Nanobody designs against an Enterococcus class A beta-lactamase domain protein

The surface this nanobody covers is built from loops and neighboring pieces of helix and strand, with a leucine- and valine-rich patch beside a more polar stretch. It belongs to a protein from Enterococcus that contains a class A beta-lactamase catalytic domain. All structures and outcomes here are computed rather than measured, so every effect on binding is a prediction.

Target sequence: MIVEEDLVNVWQGLIETYAEQLAMGILIQDGQDILFSYQAEKLFPAASTIKLGIALYIAEHEVDTSKTVTLKTRVAGAGVLHLLTEKSTWQIAELIQLMLSVSDNTAANALIDYYGMATMQSWLHHRYPSANVQRYFMDFHSDKQNTLSAHDATRMIADIFKPKTGSNQHVYDLMKDSLANQQFREGIFASVTEKDIPQLQLYNKNGTLDGIYHDVGRIVYQERNYNFAIFTEQNTNSQPMIGQQFLQQFGAAFFVKILS

Starting nanobody: QVQLVESGGGLVQAGGSLRLSCAASGSTSGIYLMGWYRQAPGKQRDFLAVILSNGIAFYADSVKGRFTISRDNAKNTAYLQMNSLKVEDTAVYYCAAEIWSPDYPKYWGQGTQVTVSS

Predicted structure:
């Protein structure tokens, strides 16, 4: 009680400190309970956080991830497939892993193209009303945006970690493993490492664009679990990296409570 | 903002081994992958290997089994262990790094010559 109230006061103070520089959307769950909420329904440019939704679509519609996709295009930004030009054919499982662990934009675009953007968008928007997948990654000429809210991002995490039975279980296990092997840990998780803390397990998918810094994930410590989504968008006059600084301070306070 | 310096190149007989190093300096905390490429005279630059910060590596088929990429995050250094070298491996070897930031900028070293003699 007292430690939890102190954490919420720290977070509220942090929001007030950054309020003139950042738009923020936040949802934190302790198990199934809302621990903290701030503009959780606010819509943001999703950046790479929408890749959670892409993976969820596949997990719900695909039972054989050994099937292969031939890459038609390669795009810059995060990932490794733009480097691996000699191999054009990849398993769906490999593309999911790369999309989630290193935010591979070529992998994400190949999966969108293989399943069909309109089909994926219709399912995502129905299941998660704030979610839109309306453009390919690295397509900065499009008038359309991929969008997500903290509320729906947190629901995506909860759905990924919900116990599963049936033929698609291995796809959900792959998604969890991919989020555990996340290469981009400089946001909420910047102050901790699983290596030094027994029984700590960390899962995340970040999202980064110019002036946009999001982090979405799950923290498991001993028998407690937390789902989180923190979305930030800075105004054009803000200092560089201000959203990342917010994520790092928010996370540092969070882990003081979790590890106490 | 990242500078890459390759070392360890030189002359080696076919069947031999070399270990290349690539030291990164500058704003290195955001490097999420490091990789090795090579360019033989009159050829395009070829991808060889890439390694992620957690140690997961990917290889071109042409070098799989003979070359091993590794990385020491504390030293911001990537290594390429090259075994069973062939005359066809003669090239300038380049290190590359990609930075976690909105543009994912790429940085290249100046290259180190590897010459394999029969």
């Amino acid at each position: 009680m007292i430690v939890e109230e102190d954490l919420v006061n720290v977070w509220q103070g942090l929001i007030e400190t950054y309020a003139e520089q950042l738009a923020m959307g936040i949802l934190i769950q302790d198990g199934q309970d809302i621990l903290f909420s701030y503009q959780a329904e606010k819509l943001f440019p999703a950046a790479s956080t929408i890749k959670l939704g892409i993976a969820l679509y596949i997990a719900e519609h695909e039972v054989d991830t050994s099937k292969t996709v031939t890459l038609k295009t390669r795009v810059a930004g995060a990932g490794v497939l733009h480097l691996l030009t000699e191999k054009s054919t990849w398993q769906i499982a490999e593309l999911i892993q790369l999309m989630l662990s290193v935010s591979d934009n070529t992998a994400a675009n190949a999966l969108i193209d293989y399943y069909g953007m309109a089909t994926m968008q219709s399912w995502l928007h129905h299941r998660y009303p704030s979610a839109n997948v309306q453009r390919y990654f690295m397509d900065f000429h499009s008038d359309k945006q991929n969008t997500l809210s903290a509320h729906d991002a947190t629901r995506m995490i909860a759905d990924i970690f919900k116990p599963k039975t049936g033929s698609n279980q291995h796809v959900y296990d792959l998604m969890k493993d991919s989020l555990a092997n996340q290469q981009f840990r400089e946001g909420i998780f910047a102050s901790v490492t699983e290596k030094d803390i027994p029984q700590l397990q960390l899962y995340n998918k970040n999202g980064t664009l110019d002036g946009i810094y999001h982090d979405v994930g799950r923290i498991v410590y001993q028998e407690r679990n937390y789902n989180f989504a923190i979305f930030t968008e800075q105004n054009t006059n803000s200092q560089p990296m201000i959203g990342q600084q917010f994520l790092q301070q928010f996370g540092a306070a969070f882990f003081v409570k979790i590890l106490s | 903002q990242v500078q890459l310096v390759e070392s360890g190149g030189g002359l080696v007989q076919a069947g031999g081994s070399l270990r290349l190093s690539c030291a990164a300096s500058g704003s290195t905390s955001g490097i999420y992958l490091m990789g090795w490429y090579r360019q033989a005279p009159g050829k395009q630059r070829d991808f060889l290997a890439v390694i992620l910060s957690n140690g997961i590596a990917f290889y071109a088929d042409s070098v799989k089994g003979r070359f091993t990429i590794s990385r020491d995050n504390a030293k911001n250094t990537a290594y390429l262990q090259m075994n069973s070298l062939k005359v066809e491996d003669t090239a300038v070897y380049y290190c590359a790094a990609e930075i976690w930031s909105p543009d994912y900028p790429k940085y290249w070293g100046q290259g180190t010559q590897v010459t394999v003699s029969s």

Numbering runs sequentially along each chain, not by an antibody scheme. At the start, the binder's CDR2 and framework F47 cover the target's V80, L83, L84, L98 and V102, and CDR2 also reaches Q183. CDR1 touches the target's L83 and F184, while CDR3 extends from G77 and A78 to T208–D210 and Y213. Each design is compared with the baseline, the best sequence so far.

The first design is L52→Q, in CDR2, where the leucine rests against the target's V102 and Q183. As a variant of the baseline, it is predicted to be a much weaker binder. No reliable pose emerges. A polar amide probably makes a poor replacement for a hydrocarbon next to the valine, and the change is dropped.

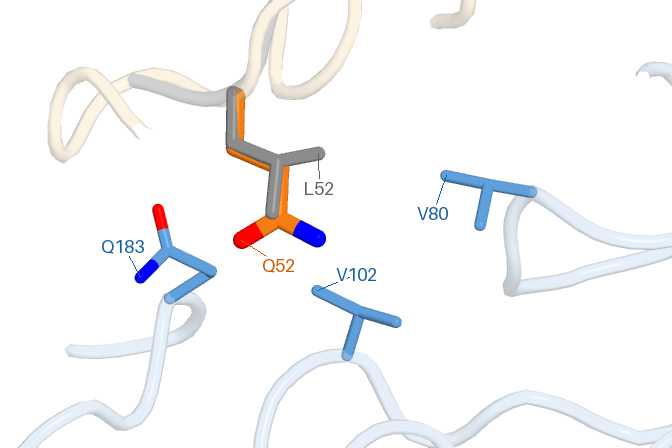
L52→Q laid onto the earlier design's pose near target V80, V102 and Q183, with the old side chain gray, the new one orange and target residues blue. Only one of the repeated predictions is pictured each time, with dashes for its possible hydrogen bonds; the description keeps to bonds found in a majority of the models.

K106→M changes a CDR3 lysine that has no consistent contact with the target. The bottom line is poorer predicted binding. The model cannot place this variant with confidence, and the lysine's contacts do not explain why. An indirect effect on the shape of CDR3 is possible. K106 stays.

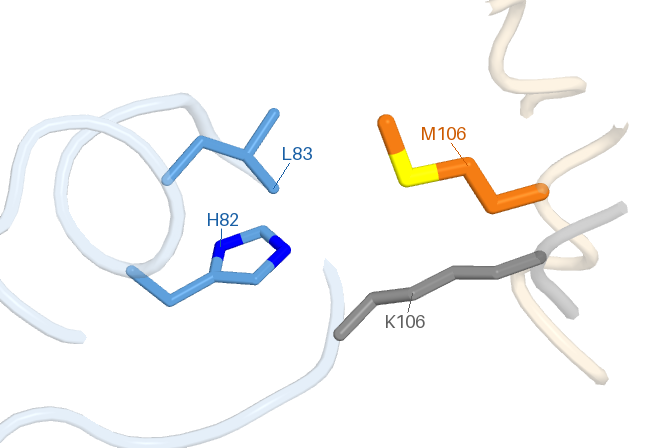
K106→M, shown with target H82 and L83.

L52→F returns to the leucine lying against target V102 and Q183. With this change in place, the target is predicted to be engaged better than by the baseline. The phenylalanine keeps both contacts and adds V80. Elsewhere, binder D61 meets target E86, W100 meets E186 and P102 meets Y213. Taken with the glutamine result, this suggests a nonpolar site with room for more than leucine. F52 enters the baseline.

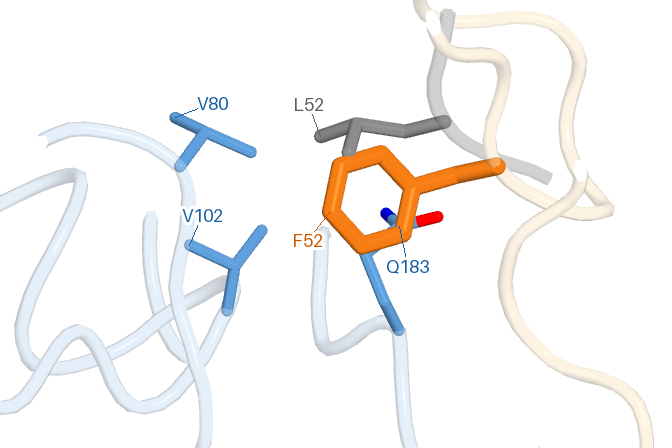
L52→F, shown with target V80, V102 and Q183.

N54→R replaces a CDR2 asparagine that hydrogen-bonds to target Q183. As a variant of the baseline, this is a far stronger binder in the prediction. The arginine forms a salt bridge with target E194, hydrogen-bonds to the backbone of Q182 and lies along Q183 and R185, while its own backbone bonds to Q183. Binder S53 gains a hydrogen bond to the Q183 backbone and I56 comes against that residue. In CDR3, W100 gains a hydrogen bond to target T208 as P102 loses contact with it.

Arginine's length and multiple hydrogen-bond donors likely let it reach both the backbone and the acid, outweighing the nearby positive charge of target R185. R54 is carried forward.

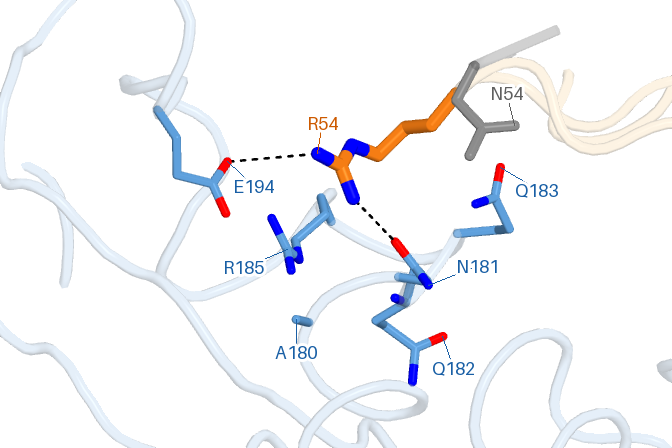
N54→R, shown with target A180, N181, Q182, Q183, R185 and E194.

I56→M alters the CDR2 isoleucine now touching target Q183. The modeled verdict is improved binding. Methionine keeps that contact, reaches the target's S101 and makes a backbone hydrogen bond to Q183, although the bond from binder W100 to T208 disappears. An unbranched, flexible side chain may let the loop settle more closely. M56 joins the baseline.

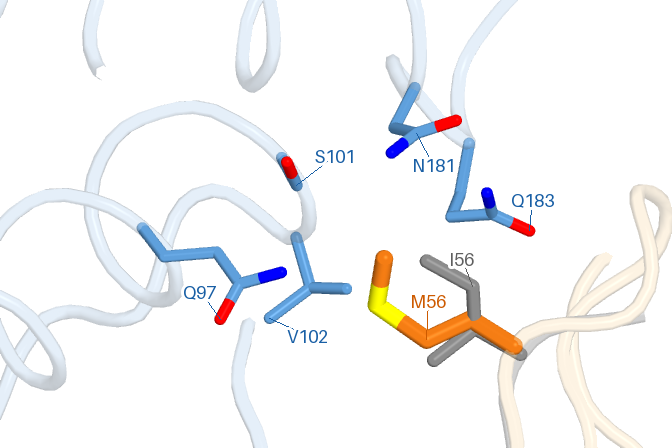
I56→M, shown with target Q97, S101, V102, N181 and Q183.

W100→Q removes a CDR3 tryptophan that spans target F184, T208, Y213 and M241. With glutamine in place, the target is expected to be engaged about as well as by the baseline. Only the F184 contact survives, so the ring's other contacts seem to contribute little overall. The baseline keeps W100.

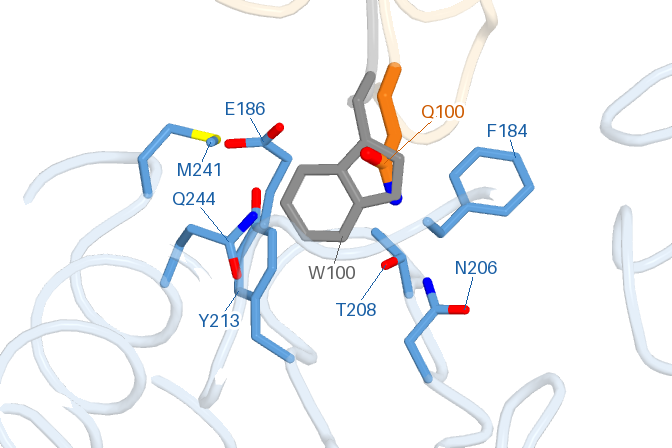
W100→Q, shown with target F184, E186, N206, T208, Y213, M241 and Q244.

S29→L changes a CDR1 serine with no lasting target contact. The variant is predicted to be about as effective a binder as the baseline. Leucine finds no regular partner either, so the added hydrophobic surface probably goes unused. The change is not kept.

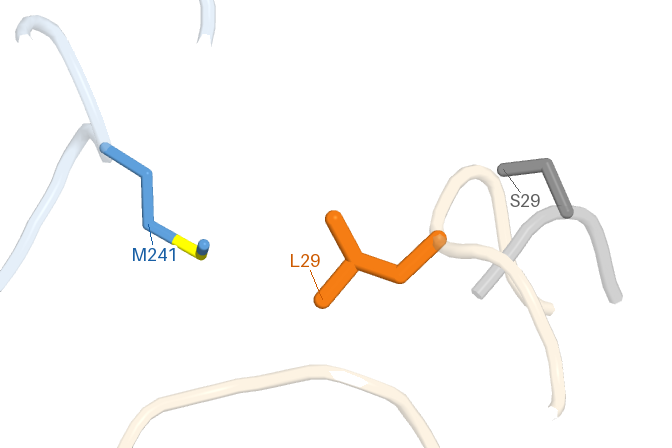
S29→L, shown with target M241.

S53→N replaces the CDR2 serine that hydrogen-bonds to the backbone of target Q183. The bottom line is that predicted binding is essentially unaffected. Asparagine only grazes Q183 and E186, and a hydrogen bond that binder R54 makes in the baseline, to the backbone of target A180, is also lost. Both bonds appear dispensable while the rest of CDR2 holds. S53 remains.

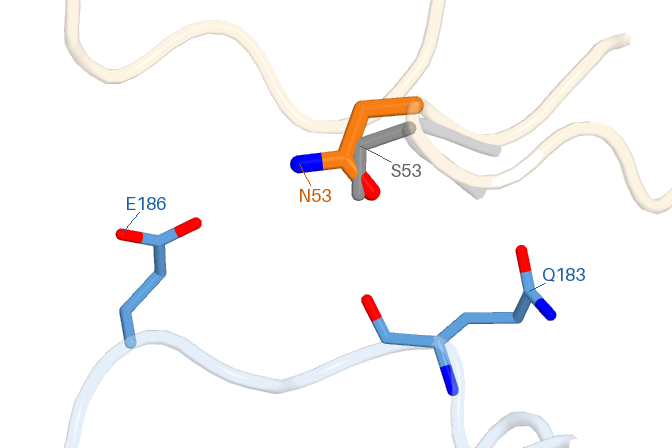
S53→N, shown with target Q183 and E186.

R54→F exchanges the arginine that pairs with target E194, bonds to the A180 and Q182 backbones and lies along Q183 and R185. With phenylalanine there, the modeled engagement is far worse than the baseline's. The complex has no dependable pose. The ring offers neither a charge nor side-chain hydrogen bonds, and since both asparagine and arginine give a placed complex, this site probably needs polar chemistry more than bulk. R54 is retained.

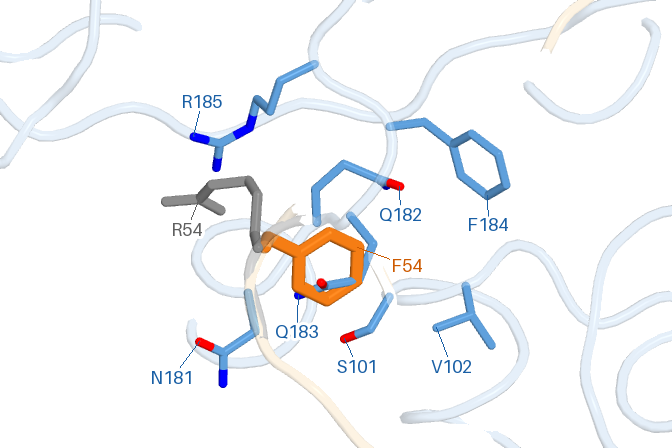
R54→F laid onto the earlier design's pose, with target S101, V102 and N181 through R185.

S101→A changes the binder's own S101, a CDR3 residue with no stable target contact. As a variant of the baseline, it is computed to bind about equally well. Alanine just brushes target M241, and the serine hydroxyl seems to matter little. The baseline is unchanged.

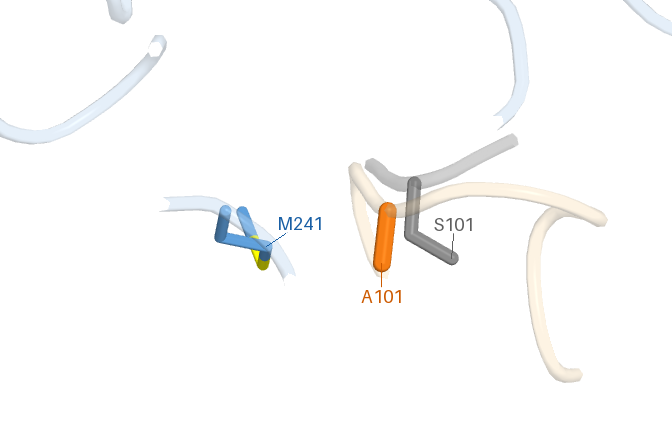
Binder S101→A, shown with target M241.

S101→E puts an acid in place of the same noncontacting binder serine. The predicted result is binding at much the same level. Glutamate also only skims target M241 and forms no salt bridge. Tolerance of both a methyl group and a charge suggests a position facing mostly solvent. Serine stays.

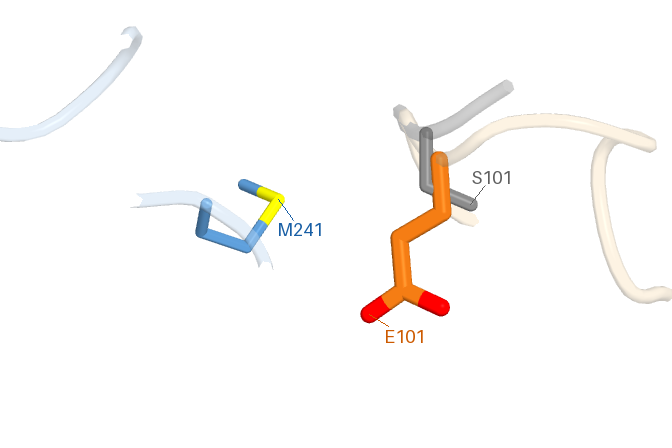
Binder S101→E, shown with target M241.

P102→Y replaces the CDR3 proline that sits against target L209 and D210. With tyrosine in place, the target is predicted to be held about as well as before. The ring keeps both contacts and adds target S238, while binder S53 loses its bond to the Q183 backbone. This edge apparently accepts a larger residue without rewarding it, and P102 is kept.

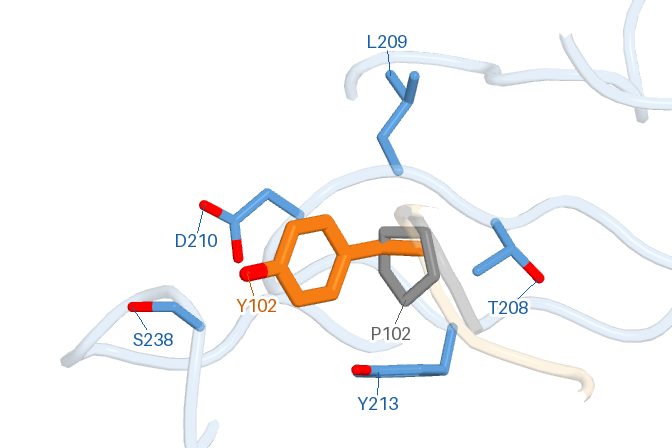
P102→Y, shown with target T208, L209, D210, Y213 and S238.

Y59→K alters a CDR2 tyrosine in only marginal contact with target L84. This variant is expected to be roughly as good a binder as the baseline. The lysine is equally marginal, and the bond from binder S53 to Q183 again drops out. The side chain is probably too peripheral for its chemistry to count, and Y59 remains.

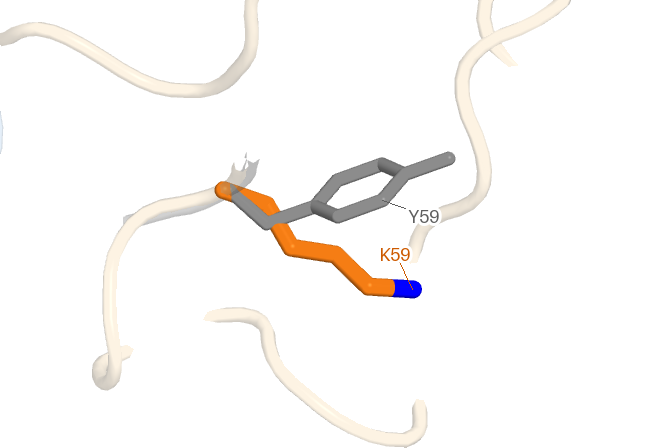
Y59→K, with no target residue close enough to be drawn.

S53→T adds a methyl group to the serine bonded to the target's Q183 backbone. The computed bottom line is little change in binding. Despite keeping a hydroxyl, threonine loses the bond and touches Q183 and E186 only lightly. As with asparagine, this suggests the bond is optional. The change is not adopted.

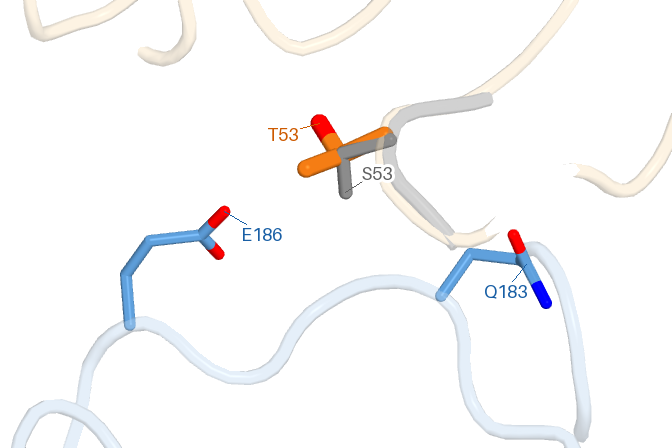
S53→T, shown with target Q183 and E186.

W100→A cuts the tryptophan lying on target F184, T208, Y213 and M241 down to a methyl group. With alanine in place, predicted engagement roughly matches the baseline's. As with glutamine, only the F184 contact remains, reinforcing the inference that this broad contact adds little net binding. W100 stays.

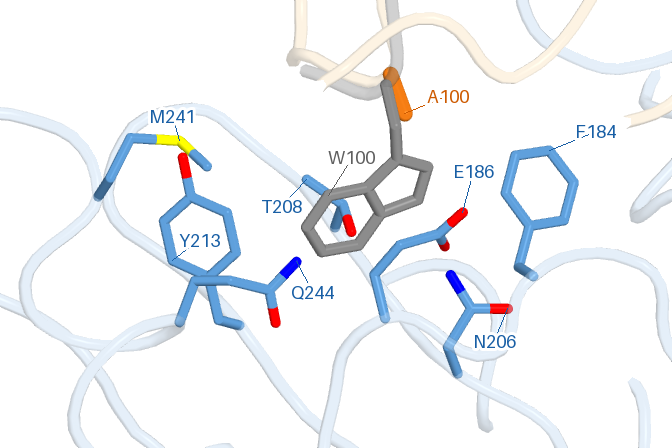
W100→A, shown with target F184, E186, N206, T208, Y213, M241 and Q244.

The best design overall is L52→F + N54→R + I56→M, with all its changes in CDR2. It has a confidently modeled interface and is predicted to bind far better than the starting nanobody.

Final nanobody: QVQLVESGGGLVQAGGSLRLSCAASGSTSGIYLMGWYRQAPGKQRDFLAVIFSRGMAFYADSVKGRFTISRDNAKNTAYLQMNSLKVEDTAVYYCAAEIWSPDYPKYWGQGTQVTVSS

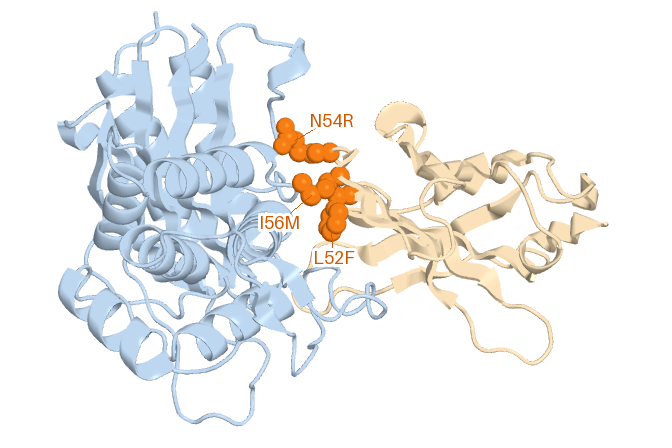
The whole final complex, with the target pale blue, the binder pale orange and the side chains that differ from the start as orange spheres.

For this target, the predictions favor a binder whose CDR2 fits closely around the target's Q183. Binder position 52 does best with a large nonpolar ring against target V80 and V102. Position 54 favors arginine, the largest single gain, which reaches target E194 and the backbone at A180 and Q182. Position 56 prefers flexible methionine to isoleucine beside target S101 and Q183. Binder F47, V50 and F58 cover the hydrophobic patch around target L83 and L84, though their importance is untested.

Binder positions 29, 53, 59 and 100 through 102 tolerate the changes tried without a predicted gain, even where visible contacts come or go. The predictions argue against a polar amide at 52, a nonpolar ring at 54, and methionine in place of K106, even though that lysine makes no consistent contact with the target.